Designing a nanobody against a helix-turn-helix transcriptional regulator

The target is a helix-turn-helix transcriptional regulator, or possibly one domain of it. The site lies around a short loop between helices near the start of its chain, together with a later helix end, and it mixes acidic side chains with nonpolar ones. The binder is a 115-residue nanobody.

Target sequence: MLDFWLNVKERLDDNDISQKELAAAINESYNTLQSWITKDRLPNAEQAVNIARVLKTSVEYLVTKKDLNFKKDNSRTIALLEQAIESLR

Starting nanobody: EVQLVESGGGLVQTGDSLRLSCAASGSDSSTDAVAWFRQAPGKQRELVARVRHNGRLEYADFAKVRFTISRDTAKQTVYLQMSSLRPEDTAVYYCAVKKLLEYYWGQGTQVTVSS

Predicted structure:
Amino acid sequence: MLDFWLNVKERLDDNDISQKELAAAINESYNTLQSWITKDRLPNAEQAVNIARVLKTSVEYLVTKKDLNFKKDNSRTIALLEQAIESLR
Amino acid sequence: EVQLVESGGGLVQTGDSLRLSCAASGSDSSTDAVAWFRQAPGKQRELVARVRHNGRLEYADFAKVRFTISRDTAKQTVYLQMSSLRPEDTAVYYCAVKKLLEYYWGQGTQVTVSS
């Protein structure tokens, strides 16, 4: 099975999201999504972006398990929280 | 339009049992993930128990032996049976339905356990 679908399945399980929910969220039938997975067919670019958005991740992460922006995102989140705390004084 | 209404809370004594109910409308109770959370004063809301979308039950460590989550899909109702209650179980208990990455919450029901 392609890494893309392995990583999608892992993220669905981690977040307690069914494949039926994913299909509905990306405006596809459950049977269509099942067909992509069982035939091990990569989605097109638009479909891949839609899947990544629903799962709050990137296509890059789903394909490679690498997301250079996650390292920056954690630091940015901490900085924003610190700014918010300072603004409350 | 998910609506959740908790009931069954109250004041009880250490060692008592109590059954919380959650009436869930606008939810597909056969496929939606449902959970009970609790929040004690000054603390963060924490998971008590949940039913995953695949029907598996998960419990926080403190609840694993003493609490049971269940649901009646015909009545669109989720239950939390609590036994051997302790003062540290005192909290507002919230019913929740999870859709994708978001939780939808009820208003909560107060459980107070006196020594």

Residues are numbered sequentially along each chain, not by an antibody scheme. All structures and binding effects here are computed, not measured. Each round makes one change to the parent, meaning the best design so far.

1. R52L changes the binder's Arg52, in CDR2, which forms salt bridges with the target's Asp13 and Asp16, rests against Asp16 and hydrogen-bonds to the backbone of Asp13. The R52L variant shows far poorer predicted binding, and the parent stays. The model cannot place it reliably, so there are no new contacts to read. Leucine has neither charge nor side-chain hydrogen-bond donors, which probably makes it a poor partner for these aspartates.

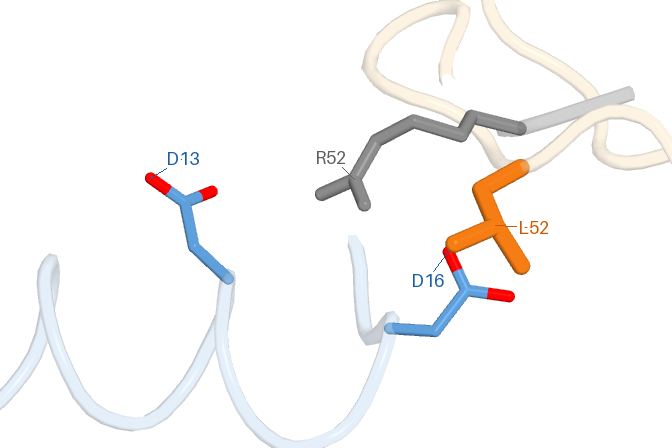
R52L beside the target's Asp13 and Asp16, with the old side chain in gray, the new one in orange and target residues in blue. In every panel, a dashed line is a polar contact in that particular model; the text goes by what most predictions agree on, which may be fewer bonds.

2. A33K lengthens the binder's Ala33, in CDR1, which only grazes the target's Asp16. Honestly, the A33K mutant looks like an improvement in the model, and it becomes the parent. Lys33 lies against Asp16, hydrogen-bonds to its backbone and forms a salt bridge with the target's Glu21. The binder's Asp32 also no longer sits close to Glu21, so the gain plausibly comes from both adding an attraction and relieving a repulsion.

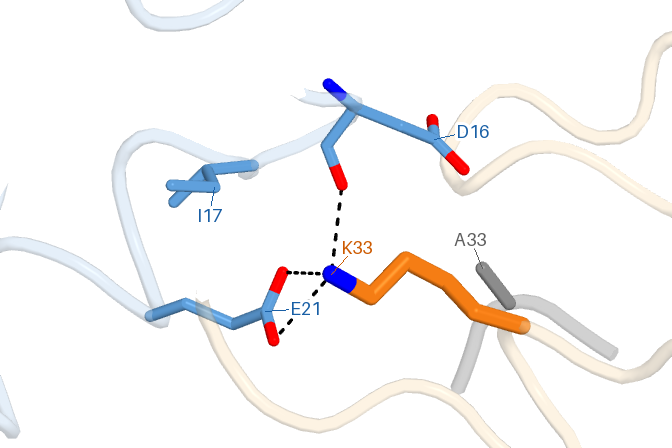
A33K with the target's Asp16, Ile17 and Glu21.

3. H53Y replaces the binder's His53, in CDR2, which leans on the target's Asp16, Ile17 and Ser18 and hydrogen-bonds to Asp16 through its own backbone. There is reason to expect that H53Y makes binding stronger, so it is carried forward. Tyr53 keeps those contacts and also reaches Asp13, touching it and hydrogen-bonding to it. Nearby, the binder's Arg50 gains a salt bridge with Asp16, while Arg52 stops resting against that residue. The longer, hydroxyl-tipped aromatic side chain seems to span this stretch better.

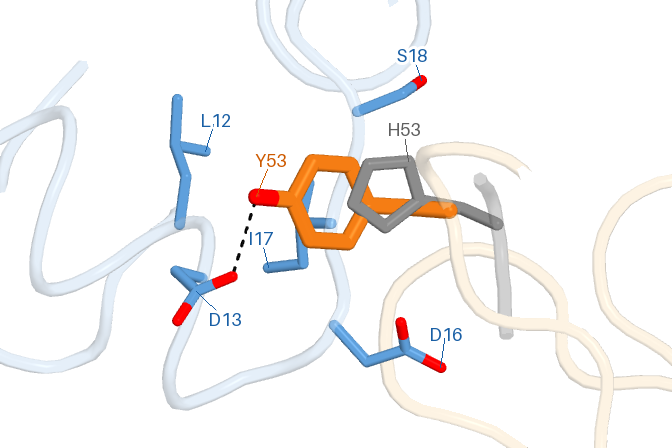
H53Y with the target's Leu12, Asp13, Asp16, Ile17 and Ser18.

4. R52N puts a small amide in place of the binder's Arg52, which pairs with the target's Asp13 and Asp16. With R52N, predicted binding weakens sharply, and the change is dropped. No dependable binding arrangement emerges. Asparagine can donate hydrogen bonds but is short and neutral, which suggests that polarity alone is not enough here.

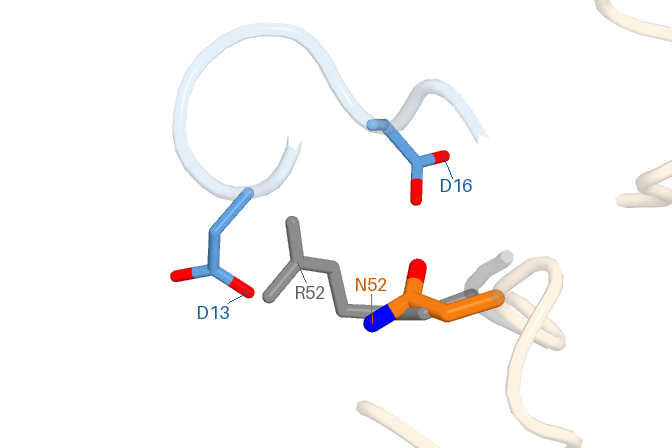
R52N near the target's Asp13 and Asp16, with the variant laid onto the earlier design's pose.

5. L101N changes the binder's Leu101, in CDR3, which in this parent nestles against the target's Asn15, Ile17 and Lys56. The L101N variant shows essentially unchanged predicted binding, so leucine stays. Asn101 gives up Asn15 and Ile17, still touches Lys56 and adds a hydrogen bond to the backbone of the target's Val54. The binder's Arg52 also settles back against Asp16. The gains may roughly offset the lost packing.

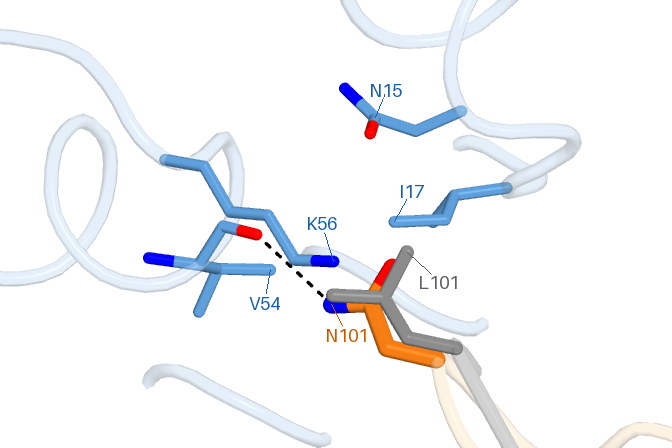
L101N with the target's Asn15, Ile17, Val54 and Lys56.

6. R52T gives the binder a short, branched side chain in place of Arg52, the salt-bridge partner of the target's Asp13 and Asp16. The T52 design looks like a step backward in the model and is set aside. Thr52 just brushes Asp16, and the binder's Tyr53 no longer lies against Asp13. Like leucine and asparagine, threonine lacks arginine's reach and charge, the likely reason all three fall short.

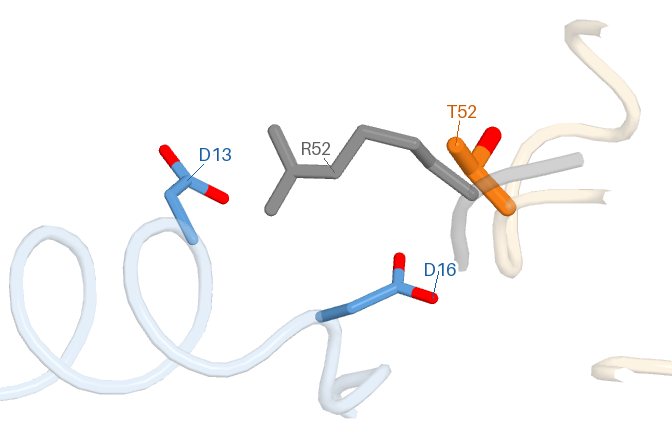
R52T with the target's Asp13 and Asp16.

7. Y53R replaces the binder's Tyr53, which covers the target's Asp13, Asp16, Ile17 and Ser18 and hydrogen-bonds to both aspartates. There is reason to expect that Y53R makes binding much weaker, and tyrosine stays. The model finds no trustworthy placement, so contacts cannot explain the result. Still, an acidic surface apparently does not welcome positive charge at every position.

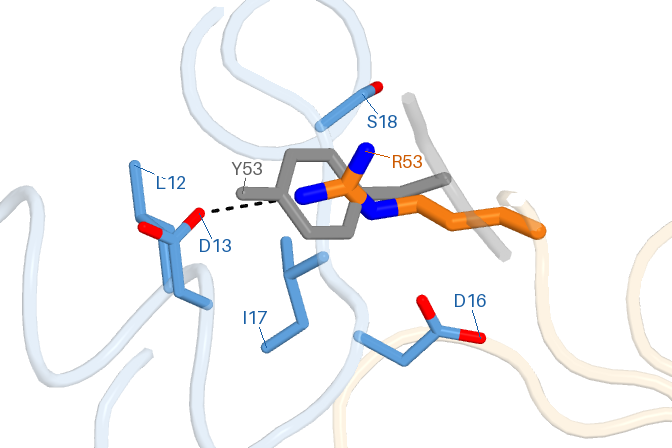
Y53R with the target's Leu12, Asp13, Asp16, Ile17 and Ser18.

8. Y53I swaps the same binder tyrosine, spanning the target's Asp13 and Asp16 to Ser18, for a branched aliphatic residue. With Y53I, modelled binding weakens, and the parent stands. The nanobody shifts on the target. Ile53 keeps the backbone hydrogen bond to Asp16 and touches Asp16 and Ser18, but loses Asp13 and Ile17. The binder's Arg52 moves against Asp16, while Arg50 loses its salt bridge. Isoleucine probably cannot cover what a flat ring does.

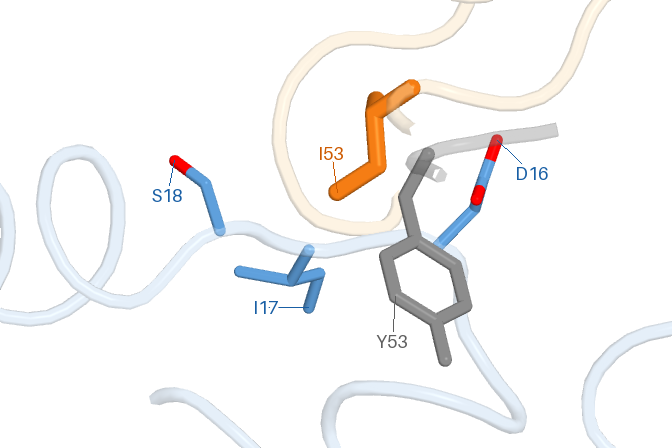
Y53I with the target's Asp16, Ile17 and Ser18, with the old binder laid onto the new pose.

9. K99R changes the binder's Lys99, in CDR3, which has only glancing contact with the target's Glu21. The K99R variant shows about the same predicted binding and is not kept. Arg99 skims Glu21 just as lightly, so exchanging one positive side chain for another seems to offer the target nothing new.

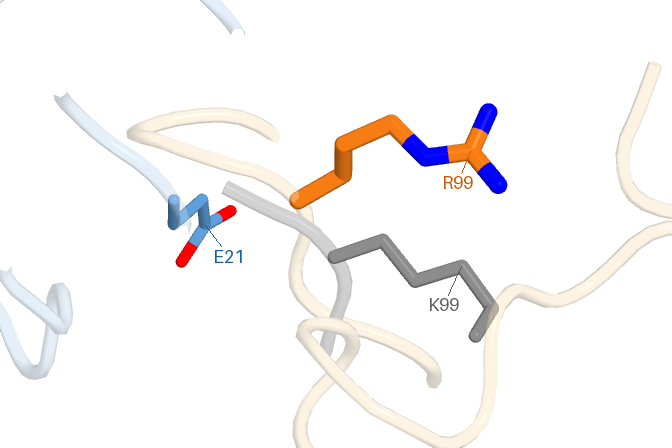
K99R with the target's Glu21.

10. L101W enlarges the binder's Leu101, which sits against the target's Asn15, Ile17 and Lys56. Honestly, the L101W mutant looks like a large improvement in the model, and it becomes the parent. Trp101 keeps those neighbors, adds the target's Leu55 and hydrogen-bonds to the backbone of Val54. The binder's Lys98 also gains a hydrogen bond to the backbone of Asp16. Asn101 bonded to Val54 with no net benefit, so tryptophan's advantage is probably that it offers this bond and broad packing together.

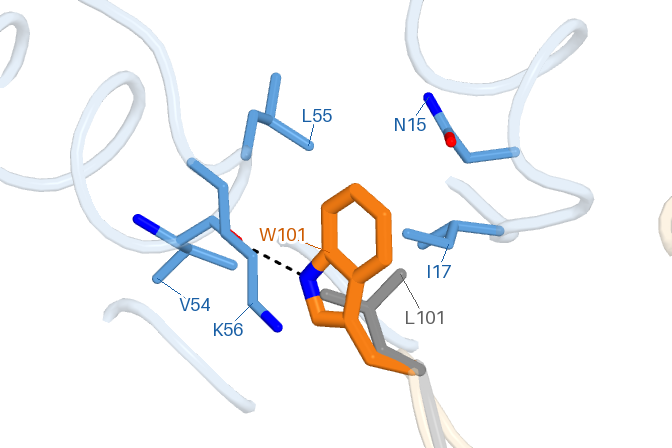
L101W with the target's Asn15, Ile17, Val54, Leu55 and Lys56.

11. K99G removes the side chain of the binder's Lys99, which hardly meets the target's Glu21. There is reason to expect that K99G makes binding weaker, so it is discarded. Gly99 remains marginal, and the binder's Lys33 now presses against Glu21. But in CDR3, Lys98 loses its hydrogen bond to the Asp16 backbone, and Leu100 loses the one from its own backbone to Glu21. Glycine's flexibility may loosen the loop that positions them.

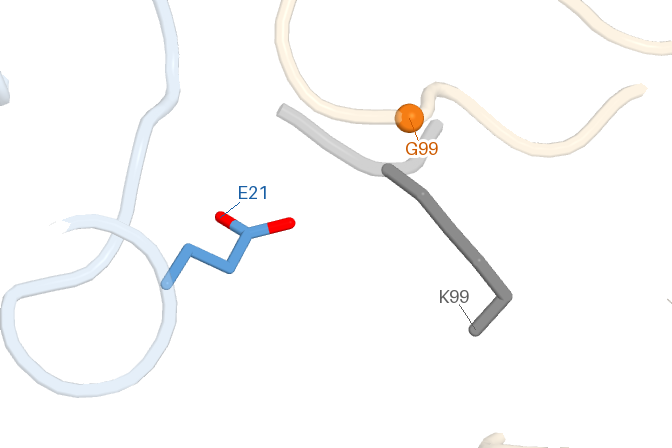
K99G with the target's Glu21.

12. K99R returns, now on the Trp101 parent, where the binder's Lys99 still only grazes the target's Glu21. With K99R, predicted binding holds steady, and lysine stays. Arg99 is just as peripheral. The binder's Lys98 loses its bond to the Asp16 backbone and Leu100 comes away from the target's Ile17, apparently at little cost.

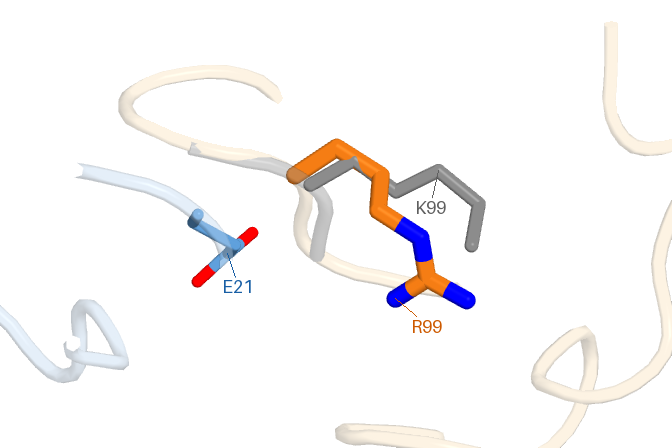
K99R on the later parent, with the target's Glu21.

13. K99Q removes the charge from the binder's Lys99, at the fringe of the target's Glu21. The K99Q variant shows no real change in predicted binding and is not adopted. Gln99 makes the same faint contact. Since arginine and glutamine both serve and glycine does not, this position probably needs a side chain more than a charge.

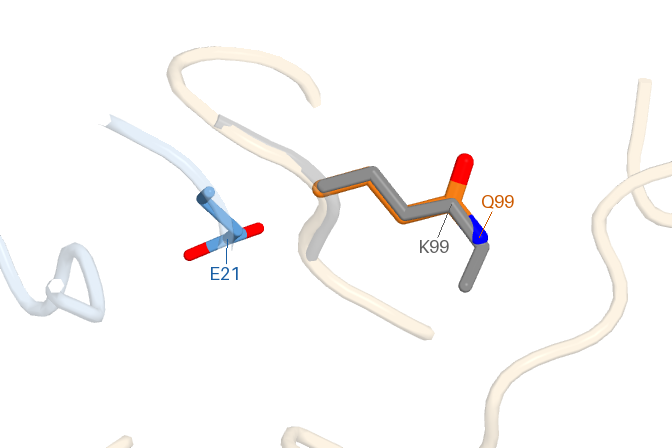
K99Q with the target's Glu21.

14. Y53K puts a flexible amine in place of the binder's Tyr53, which lies across the target's Asp13, Asp16, Ile17 and Ser18. The Y53K mutant looks like a step backward in the model, so the parent remains. Lys53 forms a salt bridge with Asp13 and hydrogen-bonds to the backbones of the target's Leu12 and Ile17, though it leaves Ser18. Elsewhere in the binder, the salt bridges from Arg50 to Asp16 and from Arg52 to Asp13 disappear, as does the bond from Lys98 to Asp16. The lysine may compete with its positive neighbors, as arginine may have done in round 7.

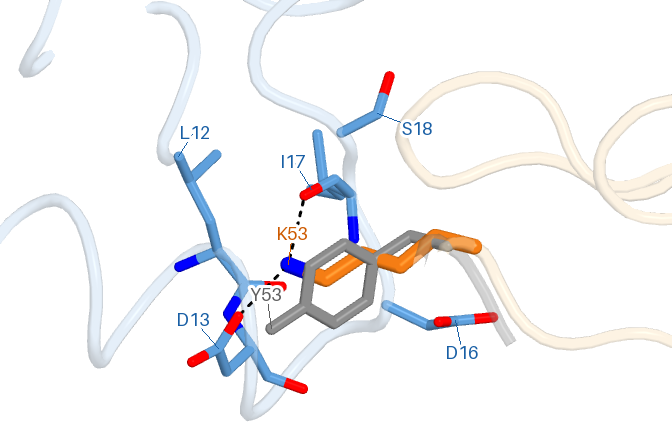
Y53K with the target's Leu12, Asp13, Asp16, Ile17 and Ser18.

15. S30N changes the binder's Ser30, in CDR1, which makes no lasting contact with the target. S30N is expected to make binding neither stronger nor weaker, and serine stays. Asn30 finds no stable partner either, presumably because this position lies outside the interface.

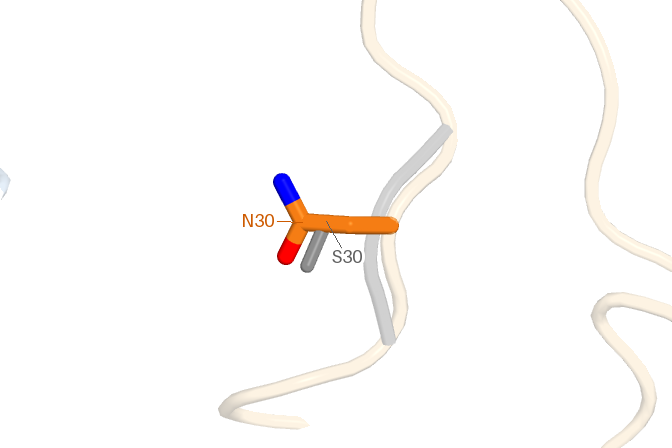
S30N, with no target residue close enough to be drawn.

16. K98N shortens the binder's Lys98, in CDR3, which hydrogen-bonds to the backbones of the target's Asn15 and Asp16. With K98N, predicted binding weakens greatly, and the change is rejected. Asn98 loses both bonds and only brushes Asp16 and Glu21. It is probably too short to reach the backbone carbonyls that suit lysine's charged tip.

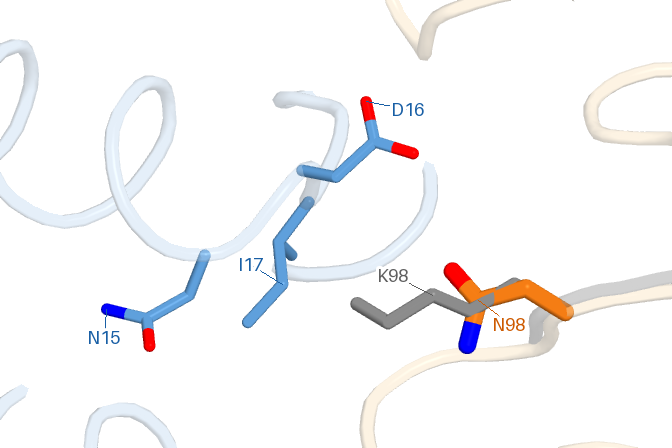
K98N with the target's Asn15, Asp16 and Ile17.

The best design overall is the one from round 10, carrying A33K, H53Y and L101W. It is predicted to bind far better than the starting nanobody, and the model is confident about its interface.

Final nanobody: EVQLVESGGGLVQTGDSLRLSCAASGSDSSTDKVAWFRQAPGKQRELVARVRYNGRLEYADFAKVRFTISRDTAKQTVYLQMSSLRPEDTAVYYCAVKKLWEYYWGQGTQVTVSS

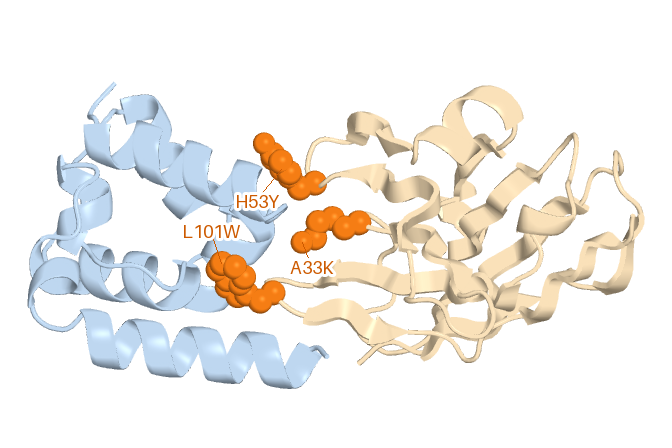
The final complex, with the target in pale blue, the binder in pale orange and the side chains that differ from the start as orange spheres.

So what does this target want? The predictions favor long, positive binder side chains in particular places: Arg52 across the target's Asp13 and Asp16, Lys33 between Asp16 and Glu21, and Lys98 at the backbones of Asn15 and Asp16. The binder's Arg50 and Leu100 add supporting contacts, though neither was varied.

They also favor aromatic residues that can both pack and hydrogen-bond. The binder's Tyr53 covers the target's Asp13 and Asp16 to Ser18, while Trp101 fits among Asn15, Ile17, Leu55 and Lys56 and bonds to the Val54 backbone.

Binder position 30 tolerates asparagine, and 99 tolerates arginine or glutamine. The predictions argue against shorter, neutral residues at 52 or 98, positive charge or isoleucine at 53, and glycine at 99.